The target was an odorant-binding protein from Endopterygota.

Target sequence: MNTSIIFFLLELFIFIKADDDCIKKEKLKCTGRPYFNVTLMAYYADYSSDISSDYLDMKDNKLSNLQDYIDGRANYVTAAMDIIPSLPYGSSICIPELNKHYRRQIKIQVRDYSVDLKGQGFKVVDICVRSEGDSYDKAVNRLVTIYI

Starting minibinder sequence: MSERDDDRSSSRGKGGLRPMSRKRAFQMHALQNGPEYLALAEGASPEEIAEIEAEFEREFEEFVERMEALWAEA

A model of the two together, with the target as the first chain:
């Protein structure tokens, strides 16, 4: 490997200082049971595909992406997780790091599944974003806390 | 992220249709395990760093093997 793995890891985990002087923290608050050190990653729909699971969730409903939610075109953001009996289809989760980054409540619902997530339990959440370009954002590629 | 420039596919790692790319697998492995390896590397000698990096790579290849097995079952 030509690039130091330790250097890569250092850059991956660069922290971002919080700006707390303009935010009403209670509007961003998450409630419920916390799960720490959860890996947040992103995926996106392929609307050009002939295969419906490339653009629909696990029950063949529309994928709702983060940008559409932020712009008021969707009422929630679709997330994919492992199948967990205590998290049925449509379960809400709250991610304080996302709420802080976007300065608003990001309403996320677990409505999707991928074989890549099998066996991960609560360790990975994959949220739907608008495009491949949006999927590279550090805000959606980081360790987070999720509240259920 | 330069490795994603070569991916001409419109979907990655979703629902049994496309296996996770090695790049995405590496990022998932790095996010899940990286803090532990960074802690081990604190104050480590060059020889210890090499051992730490080798172990990271071994665990990554094991993760890839597990993912490949899951896809073979799907």
């Amino acid at each position: 490997m030509n690039t130091s793995i330790i250097f890569f890891l250092l850059e991956l985990f660069i922290f971002i200082k919080a700006d707390d002087d303009c935010i009403k923290k209670e509007k961003l608050k998450c409630t419920g049971r916390p799960y720490f050190n959860v890996t947040l990653m992103a995926y996106y729909a392929d609307y050009s595909s002939d295969i419906s699971s490339d653009y629909l969730d696990m029950k063949d409903n529309k994928l709702s992406n983060l940008q559409d939610y932020i712009d008021g075109r969707a009422n929630y953001v679709t997330a994919a997780m492992d199948i967990i009996p205590s998290l049925p289809y449509g379960s809400s989760i709250c991610i304080p790091e996302l709420n802080k980054h976007y300065r608003r409540q990001i309403k996320i619902q677990v409505r999707d599944y991928s074989v890549d997530l099998k066996g991960q339990g609560f360790k990975v959440v994959d949220i739907c974003v608008r495009s491949e370009g949006d999927s590279y954002d550090k805000a959606v590629n980081r360790l987070v806390t999720i509240y259920i | 992220m330069s490795e994603r420039d070569d991916d001409r596919s419109s979907s990655r790692g979703k629902g049994g249709l496309r296996p996770m790319s090695r790049k995405r697998a590496f990022q998932m492995h790095a996010l899940q395990n990286g803090p532990e390896y960074l802690a081990l590397a604190e104050g480590a000698s060059p020889e210890e760093i090499a051992e730490i990096e080798a172990e990271f790579e071994r665990e990554f290849e094991e993760f890839v093997e597990r993912m490949e097995a899951l896809w073979a079952e799907a």

All structures and binding outcomes here were computed, and experiments might show something different.

The first candidate put glutamate in place of the binder's Gly34, glycine in place of Pro35 and valine in place of Ala41. Binding was predicted to be far poorer than for the starting design, which remained the current lead. No reliable complex emerged. These second-helix positions had faced target Ile6, Leu9 and Phe13, a greasy surface that may not suit a carboxylate.

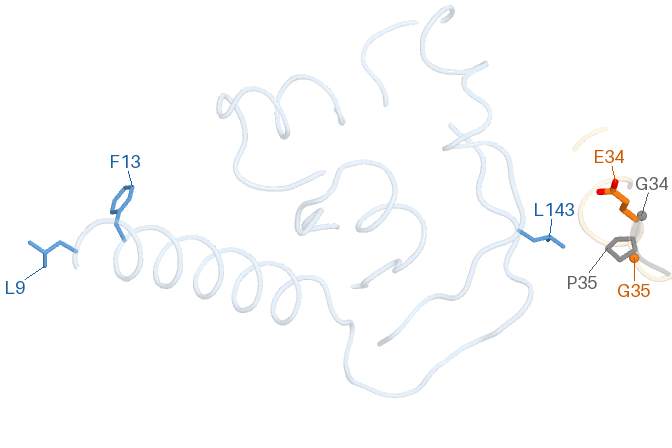
Glutamate for Gly34 and glycine for Pro35 near target Leu9, Phe13 and Leu143, with old side chains gray, new ones orange and target residues blue. These views use one predicted model apiece and draw its polar contacts as dashes; the description keeps to bonds found in a majority of the models.

For the binder carrying glycine in place of Leu38, predicted association was disfavored relative to the current lead. The leucine had rested against target Leu9 and Leu10, which glycine could not reach. Binder Leu31 also lost target Leu12, Phe13 and Asn141, suggesting that Leu38 helped seat the whole second helix.

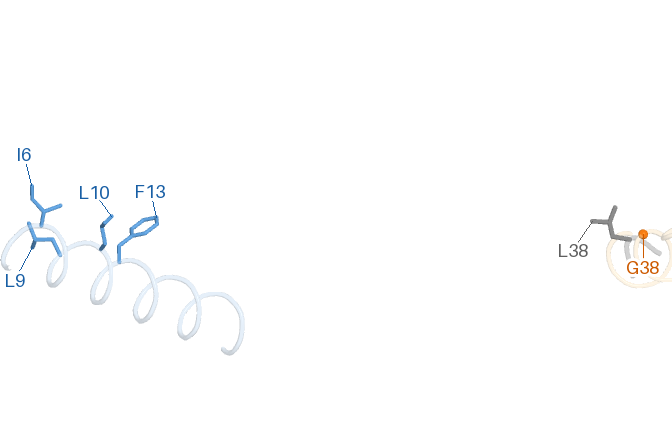
Glycine for Leu38, with target Ile6, Leu9, Leu10 and Phe13.

With aspartate in place of Leu17, glutamate in place of Arg24 and arginine in place of Gln32, modelled binding was much weaker, with no dependable pose. Leu17 had touched target Ile51, and Gln32 had hydrogen-bonded to target Gln120. Arg24 had paired with target Asp126, so reversing its charge may have introduced repulsion.

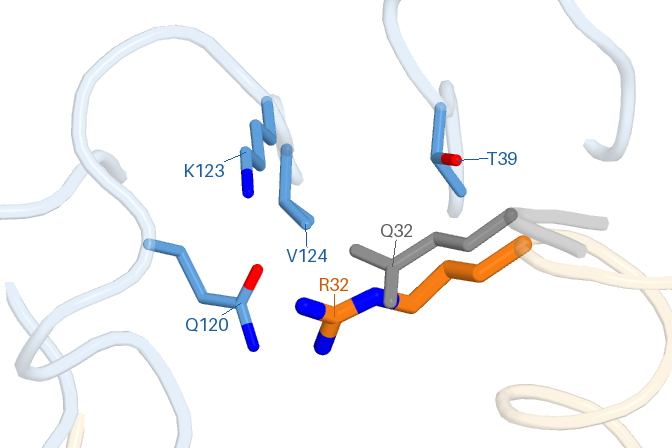
Arginine for Gln32, overlaid on the earlier pose, with target Thr39, Gln120, Lys123 and Val124.

The variant with arginine in place of Met28 performed better in prediction and became the current lead. Arginine kept the second helix's contacts with target Met41 and Val124, and added a salt bridge and a backbone hydrogen bond to target Asp116. Its long stem apparently stood in for methionine while its charged tip reached the acid.

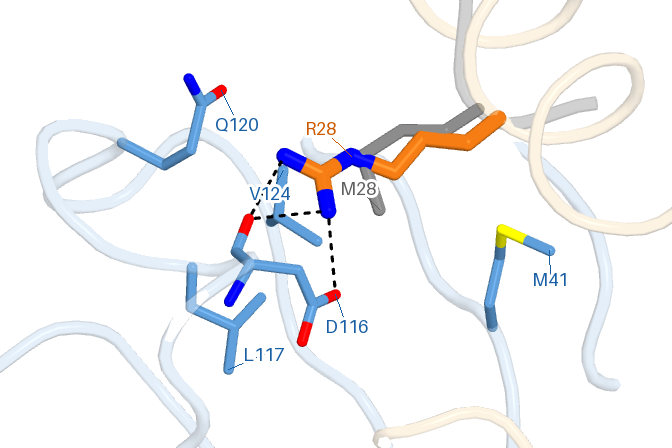
Arginine for Met28, with target Met41, Asp116, Leu117, Gln120 and Val124.

When aspartate went in place of Gln27 and leucines in place of Phe56 and Glu57, binding was expected to be far poorer. The binder could not be placed reliably. Gln27 had lain against target Met41, an unpromising neighbor for a short acid, while the third-helix pair had covered target Ile5, with Phe56 also reaching Leu9.

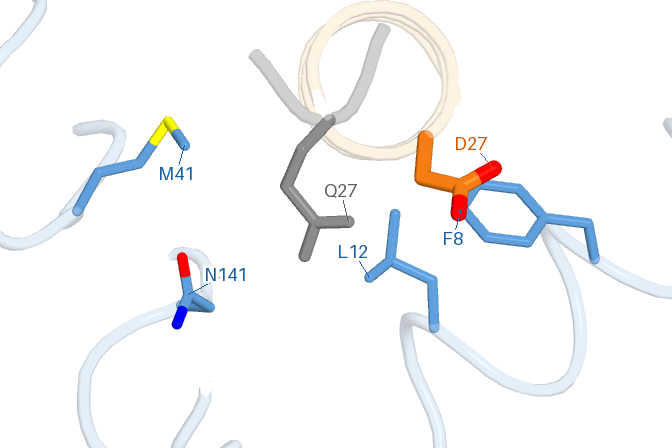
Aspartate for Gln27, overlaid on the earlier pose, with target Phe8, Leu12, Met41 and Asn141.

For the candidate carrying lysine in place of Leu31, serine in place of Glu57 and alanine in place of Leu70, computed association was strongly disfavored, and the pose was unresolved. Leu31 had nestled among target Leu12, Phe13, Thr39, Met41, Asn141 and Arg142, where burying a charge was probably costly. The other mutations shortened side chains near target Ile5 and Val115.

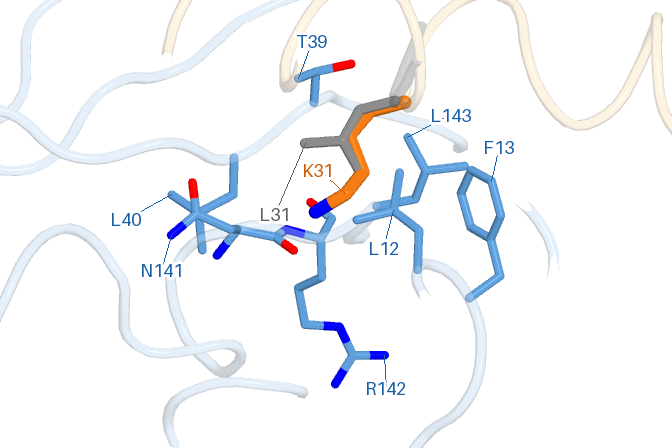
Lysine for Leu31, overlaid on the earlier pose, with target Leu12, Phe13, Thr39, Leu40, Asn141, Arg142 and Leu143.

With leucine in place of Lys14, tyrosine in place of Leu38 and isoleucine in place of Phe56, predicted binding was much weaker and no credible complex formed. From the binder's loop, Lys14 had paired with target Asp112 and hydrogen-bonded to the backbone of target Ser53 and Leu56. Leucine's side chain could do neither, and the other mutations reshaped the surface facing target Leu9.

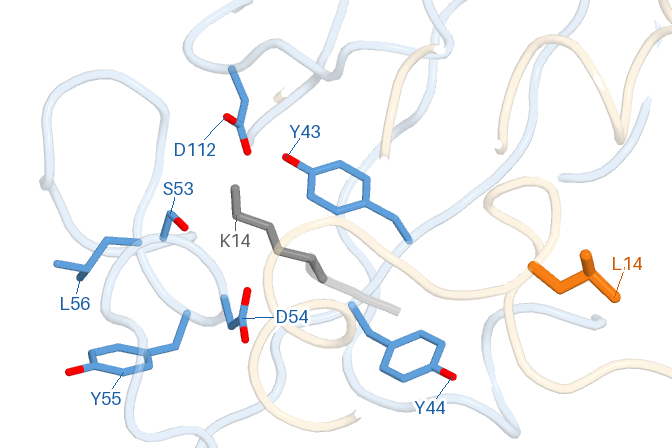
Leucine for Lys14, overlaid on the earlier pose, with target Tyr43, Tyr44, Ser53, Asp54, Tyr55, Leu56 and Asp112.

The variant with leucine in place of Gly13, tyrosine in place of Leu17 and lysine in place of Arg28 fared far worse in prediction. The pose shifted, and Lys28 paired with target Asp126 instead of Asp116. Position 13 lost its backbone hydrogen bond to target Asp54, Tyr17 moved onto target Asp116, and binder Lys14 left target Tyr43, Ser53 and Asp54.

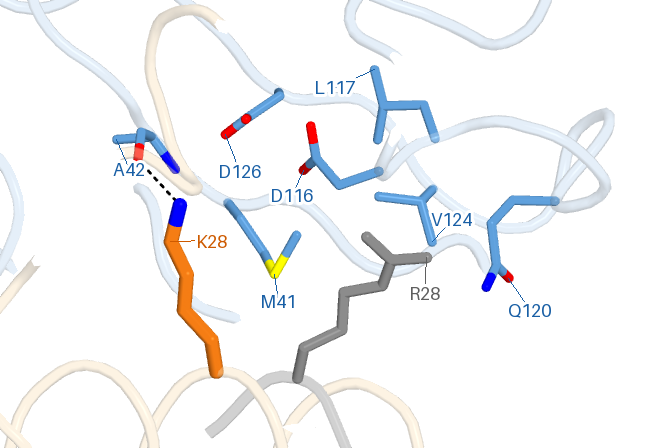
Lysine for Arg28, with target Met41, Ala42, Asp116, Leu117, Gln120, Val124 and Asp126.

Once glutamate was put in place of Ala30, binding was likely to be poorer. Alanine had only grazed the target's hydrophobic helix. Glutamate pressed against target Phe8 and Leu9, but binder Phe26 lost its own hold on Phe8. The added contact probably did not repay setting a charge against nonpolar side chains.

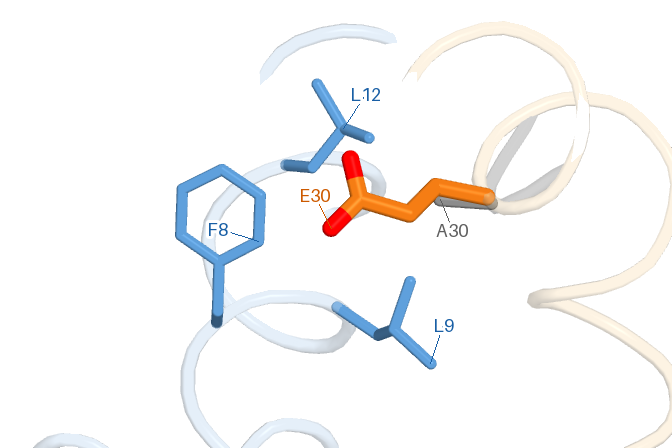
Glutamate for Ala30, with target Phe8, Leu9 and Leu12.

For the binder carrying leucines in place of Ser11 and Phe56, modelled association was disfavored. Ser11 had brushed target Asp54, whereas Leu11 found no lasting partner. Leu56 kept target Ile5 but lost Leu9, perhaps for lack of the ring's reach. The pose shifted, and binder Lys14 lost target Tyr43 and Ser53.

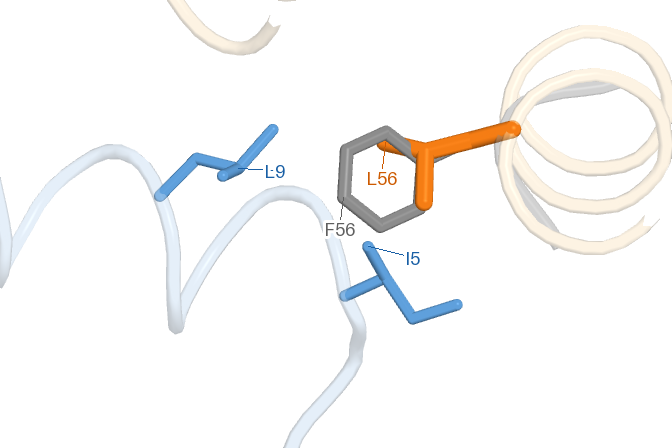
Leucine for Phe56, with target Ile5 and Leu9.

With asparagine in place of Phe56 and methionine in place of Leu70, computed binding was much weaker, without a trustworthy pose. Leu70 had merely skimmed target Val115 and Lys118, so the likelier cause was trading the ring over target Ile5 and Leu9 for a small polar amide.

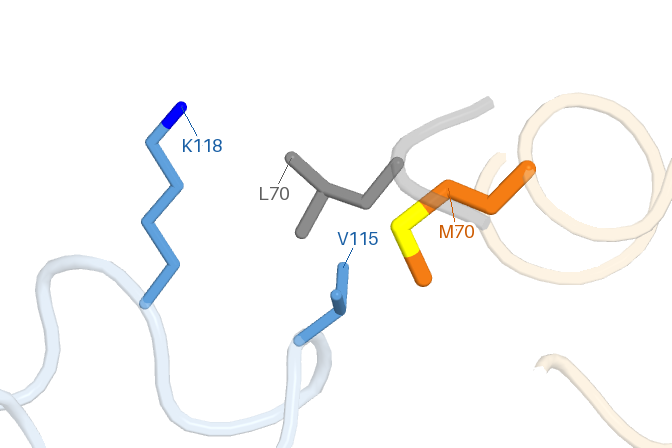
Methionine for Leu70, overlaid on the earlier pose, with target Val115 and Lys118.

The variant with lysine in place of Leu17 and glutamine in place of Arg24 was predicted to perform better, and both mutations were carried forward. Leu17 had lain against target Tyr43, Ser114 and Asp126. Lys17 formed the salt bridge to target Asp112 and the backbone hydrogen bonds to target Ser53 and Leu56 previously made by Lys14, and binder Arg18 gained target Tyr44. Gln24 largely gave up arginine's contacts with target Met41 and Ala42. The rearranged loop plausibly explained the gain, though neither mutation was tested alone.

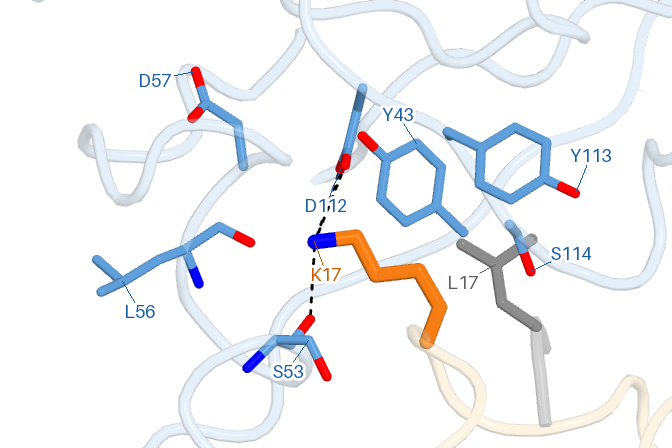
Lysine for Leu17, with the old binder overlaid on the new pose, and target Tyr43, Ser53, Leu56, Asp57, Asp112, Tyr113 and Ser114.

When isoleucine went in place of Gln27, glutamate in place of Arg66 and tyrosine in place of Trp71, binding was expected to be better, and this candidate became the current lead. Ile27 kept target Met41 and added Tyr136 and Asn141. Position 66 stayed clear of the target, and Tyr71 preserved tryptophan's contacts with target Val115 and Asp116. Broader nonpolar packing at position 27 was a plausible, though unisolated, source of the gain.

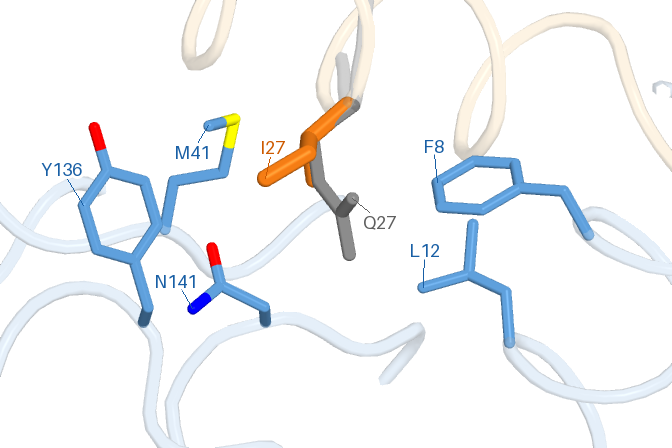
Isoleucine for Gln27, with target Phe8, Leu12, Met41, Tyr136 and Asn141.

For the binder carrying arginine in place of Lys17, histidine in place of Ser21 and tryptophan in place of Arg28, predicted association was strongly disfavored, and no pose was dependable. Ser21 had only brushed target Tyr136. Tryptophan could not replace the salt bridge to target Asp116, and arginine may have fitted poorly where lysine had met target Asp112.

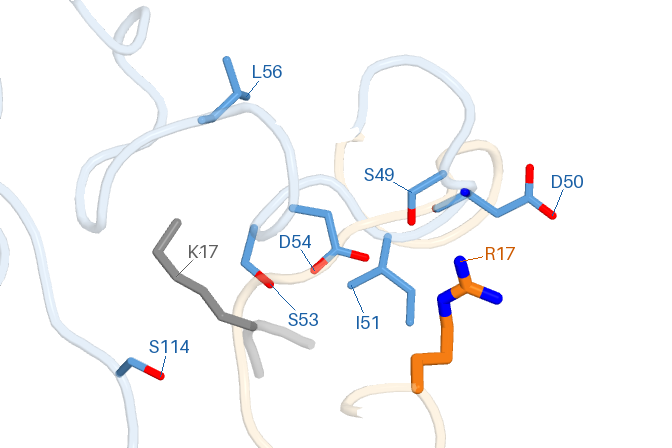
Arginine for Lys17, overlaid on the earlier pose, with target Ser49, Asp50, Ile51, Ser53, Asp54, Leu56 and Ser114.

With arginine in place of Gln24 and tyrosine in place of Phe63, modelled binding was about the same, and the current lead was kept. Position 24 exchanged target Tyr136 for its earlier contacts with Met41 and Ala42, while position 63 remained off the interface. Binder Arg28 gained a salt bridge to target Asp126 but lost its hydrogen bond to the Asp116 backbone, so the changes may have cancelled.

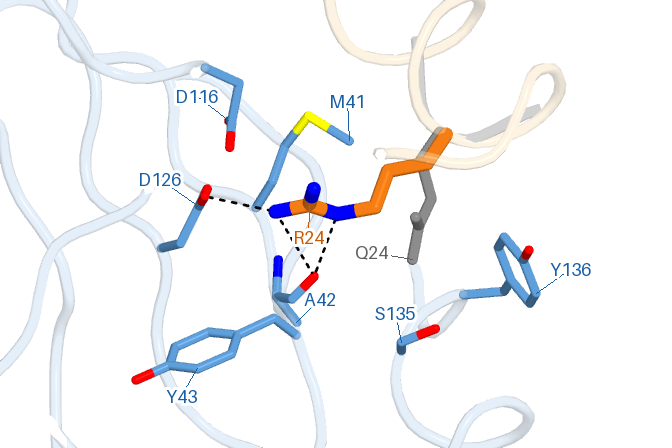
Arginine for Gln24, with target Met41, Ala42, Tyr43, Asp116, Asp126, Ser135 and Tyr136.

The variant with histidine in place of Arg18, phenylalanine in place of Arg28 and tyrosine in place of Ala30 performed far worse in prediction. Phe28 still covered target Met41 and Val124 but lost the bonds to Asp116. His18 stayed beside target Tyr44 without arginine's hydrogen bond, and Tyr30 found no steady partner. The lost polar anchors probably mattered.

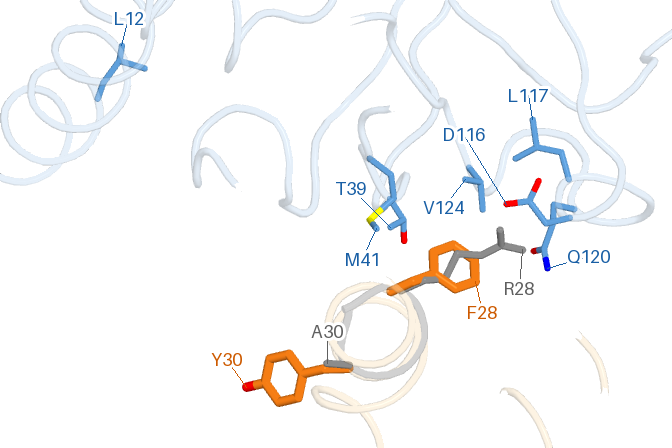
Phenylalanine for Arg28 and tyrosine for Ala30, with target Leu12, Thr39, Met41, Asp116, Leu117, Gln120 and Val124.

Once isoleucine was put in place of Gln24 and glutamine in place of Glu73, binding was likely to be far poorer. Position 24 touched target Tyr136 before and after, and position 73 stayed off the interface, so the contacts did not explain the drop.

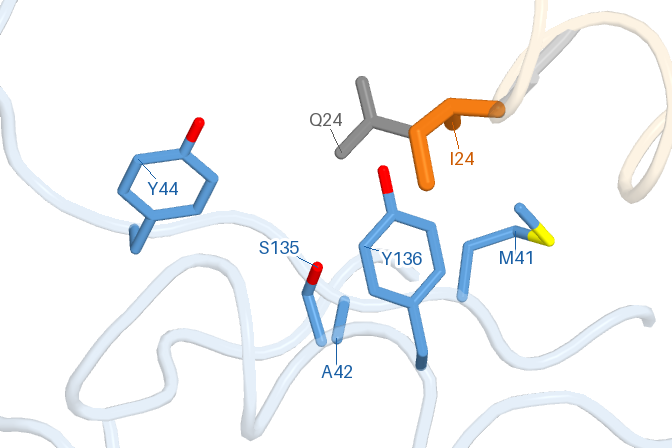
Isoleucine for Gln24, with target Met41, Ala42, Tyr44, Ser135 and Tyr136.

For the binder carrying isoleucine in place of Glu73, computed association was on par with the current lead, which was retained. Neither side chain engaged the target from this end of the third helix. That tolerance pointed toward Ile24 as the previous candidate's problem, without proving it.

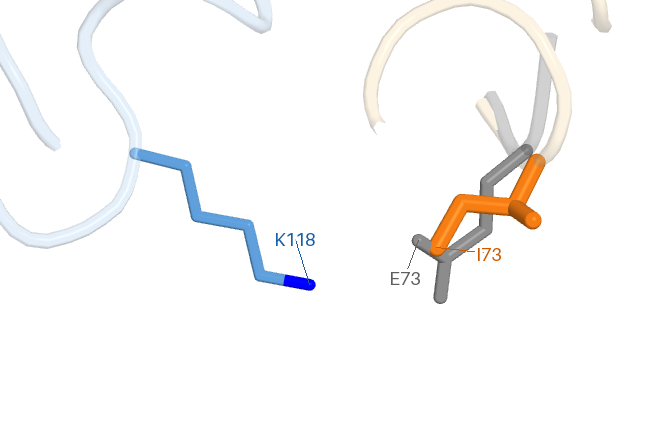
Isoleucine for Glu73, with target Lys118.

With glutamine in place of Leu31 and tyrosine in place of Phe56, predicted binding was much weaker. Tyr56 kept target Ile5 and Leu9. Gln31 gained a hydrogen bond to the backbone of target Asn141 but lost Leu12 and Phe13, suggesting that the polar bond was a poor trade for hydrophobic packing. The binder's loop also lost contacts with target Ser53, Asp54 and Asp112.

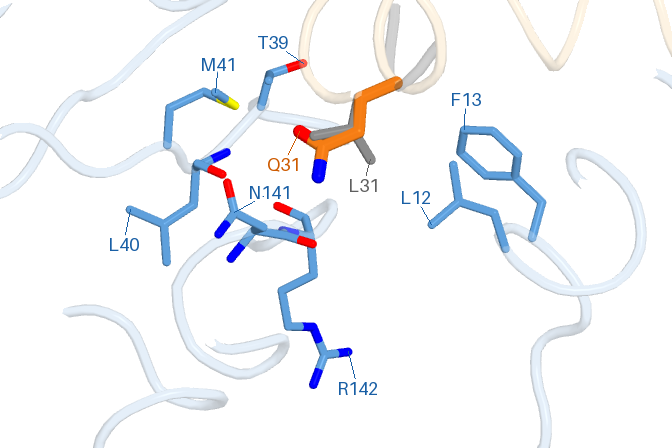
Glutamine for Leu31, with target Leu12, Phe13, Thr39, Leu40, Met41, Asn141 and Arg142.

The best design overall carried Lys17, Gln24, Ile27, Arg28, Glu66 and Tyr71. It was predicted to bind far better than the starting design, with a confidently modelled interface.

Final sequence: MSERDDDRSSSRGKGGKRPMSRKQAFIRHALQNGPEYLALAEGASPEEIAEIEAEFEREFEEFVEEMEALYAEA

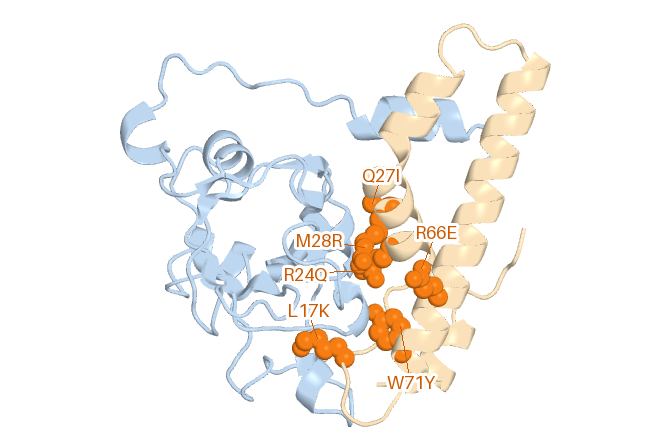
The final complex, with the target pale blue, the binder pale orange and side chains that differ from the start as orange spheres.

Against this target, the predictions favored a hydrophobic face flanked by positively charged anchors. Binder Leu31, Leu38 and Phe56 covered the target's helix from Ile5 to Phe13, and Ile27 lay against target Met41 and Tyr136. Arginine at 28 combined packing on target Met41 and Val124 with a salt bridge to Asp116, which binder Tyr71 also hydrogen-bonded. In the loop, the favored arrangement had Lys17 pairing with target Asp112 and Arg18 holding target Tyr44.

The predictions disfavored stripping the side chain from position 38 or putting an acid at 30. Candidates that made position 31 polar, replaced Phe56 or replaced Arg28 also lost ground, although always alongside other mutations. Binder positions 63, 66 and 73 lay off the interface and appeared to leave more freedom.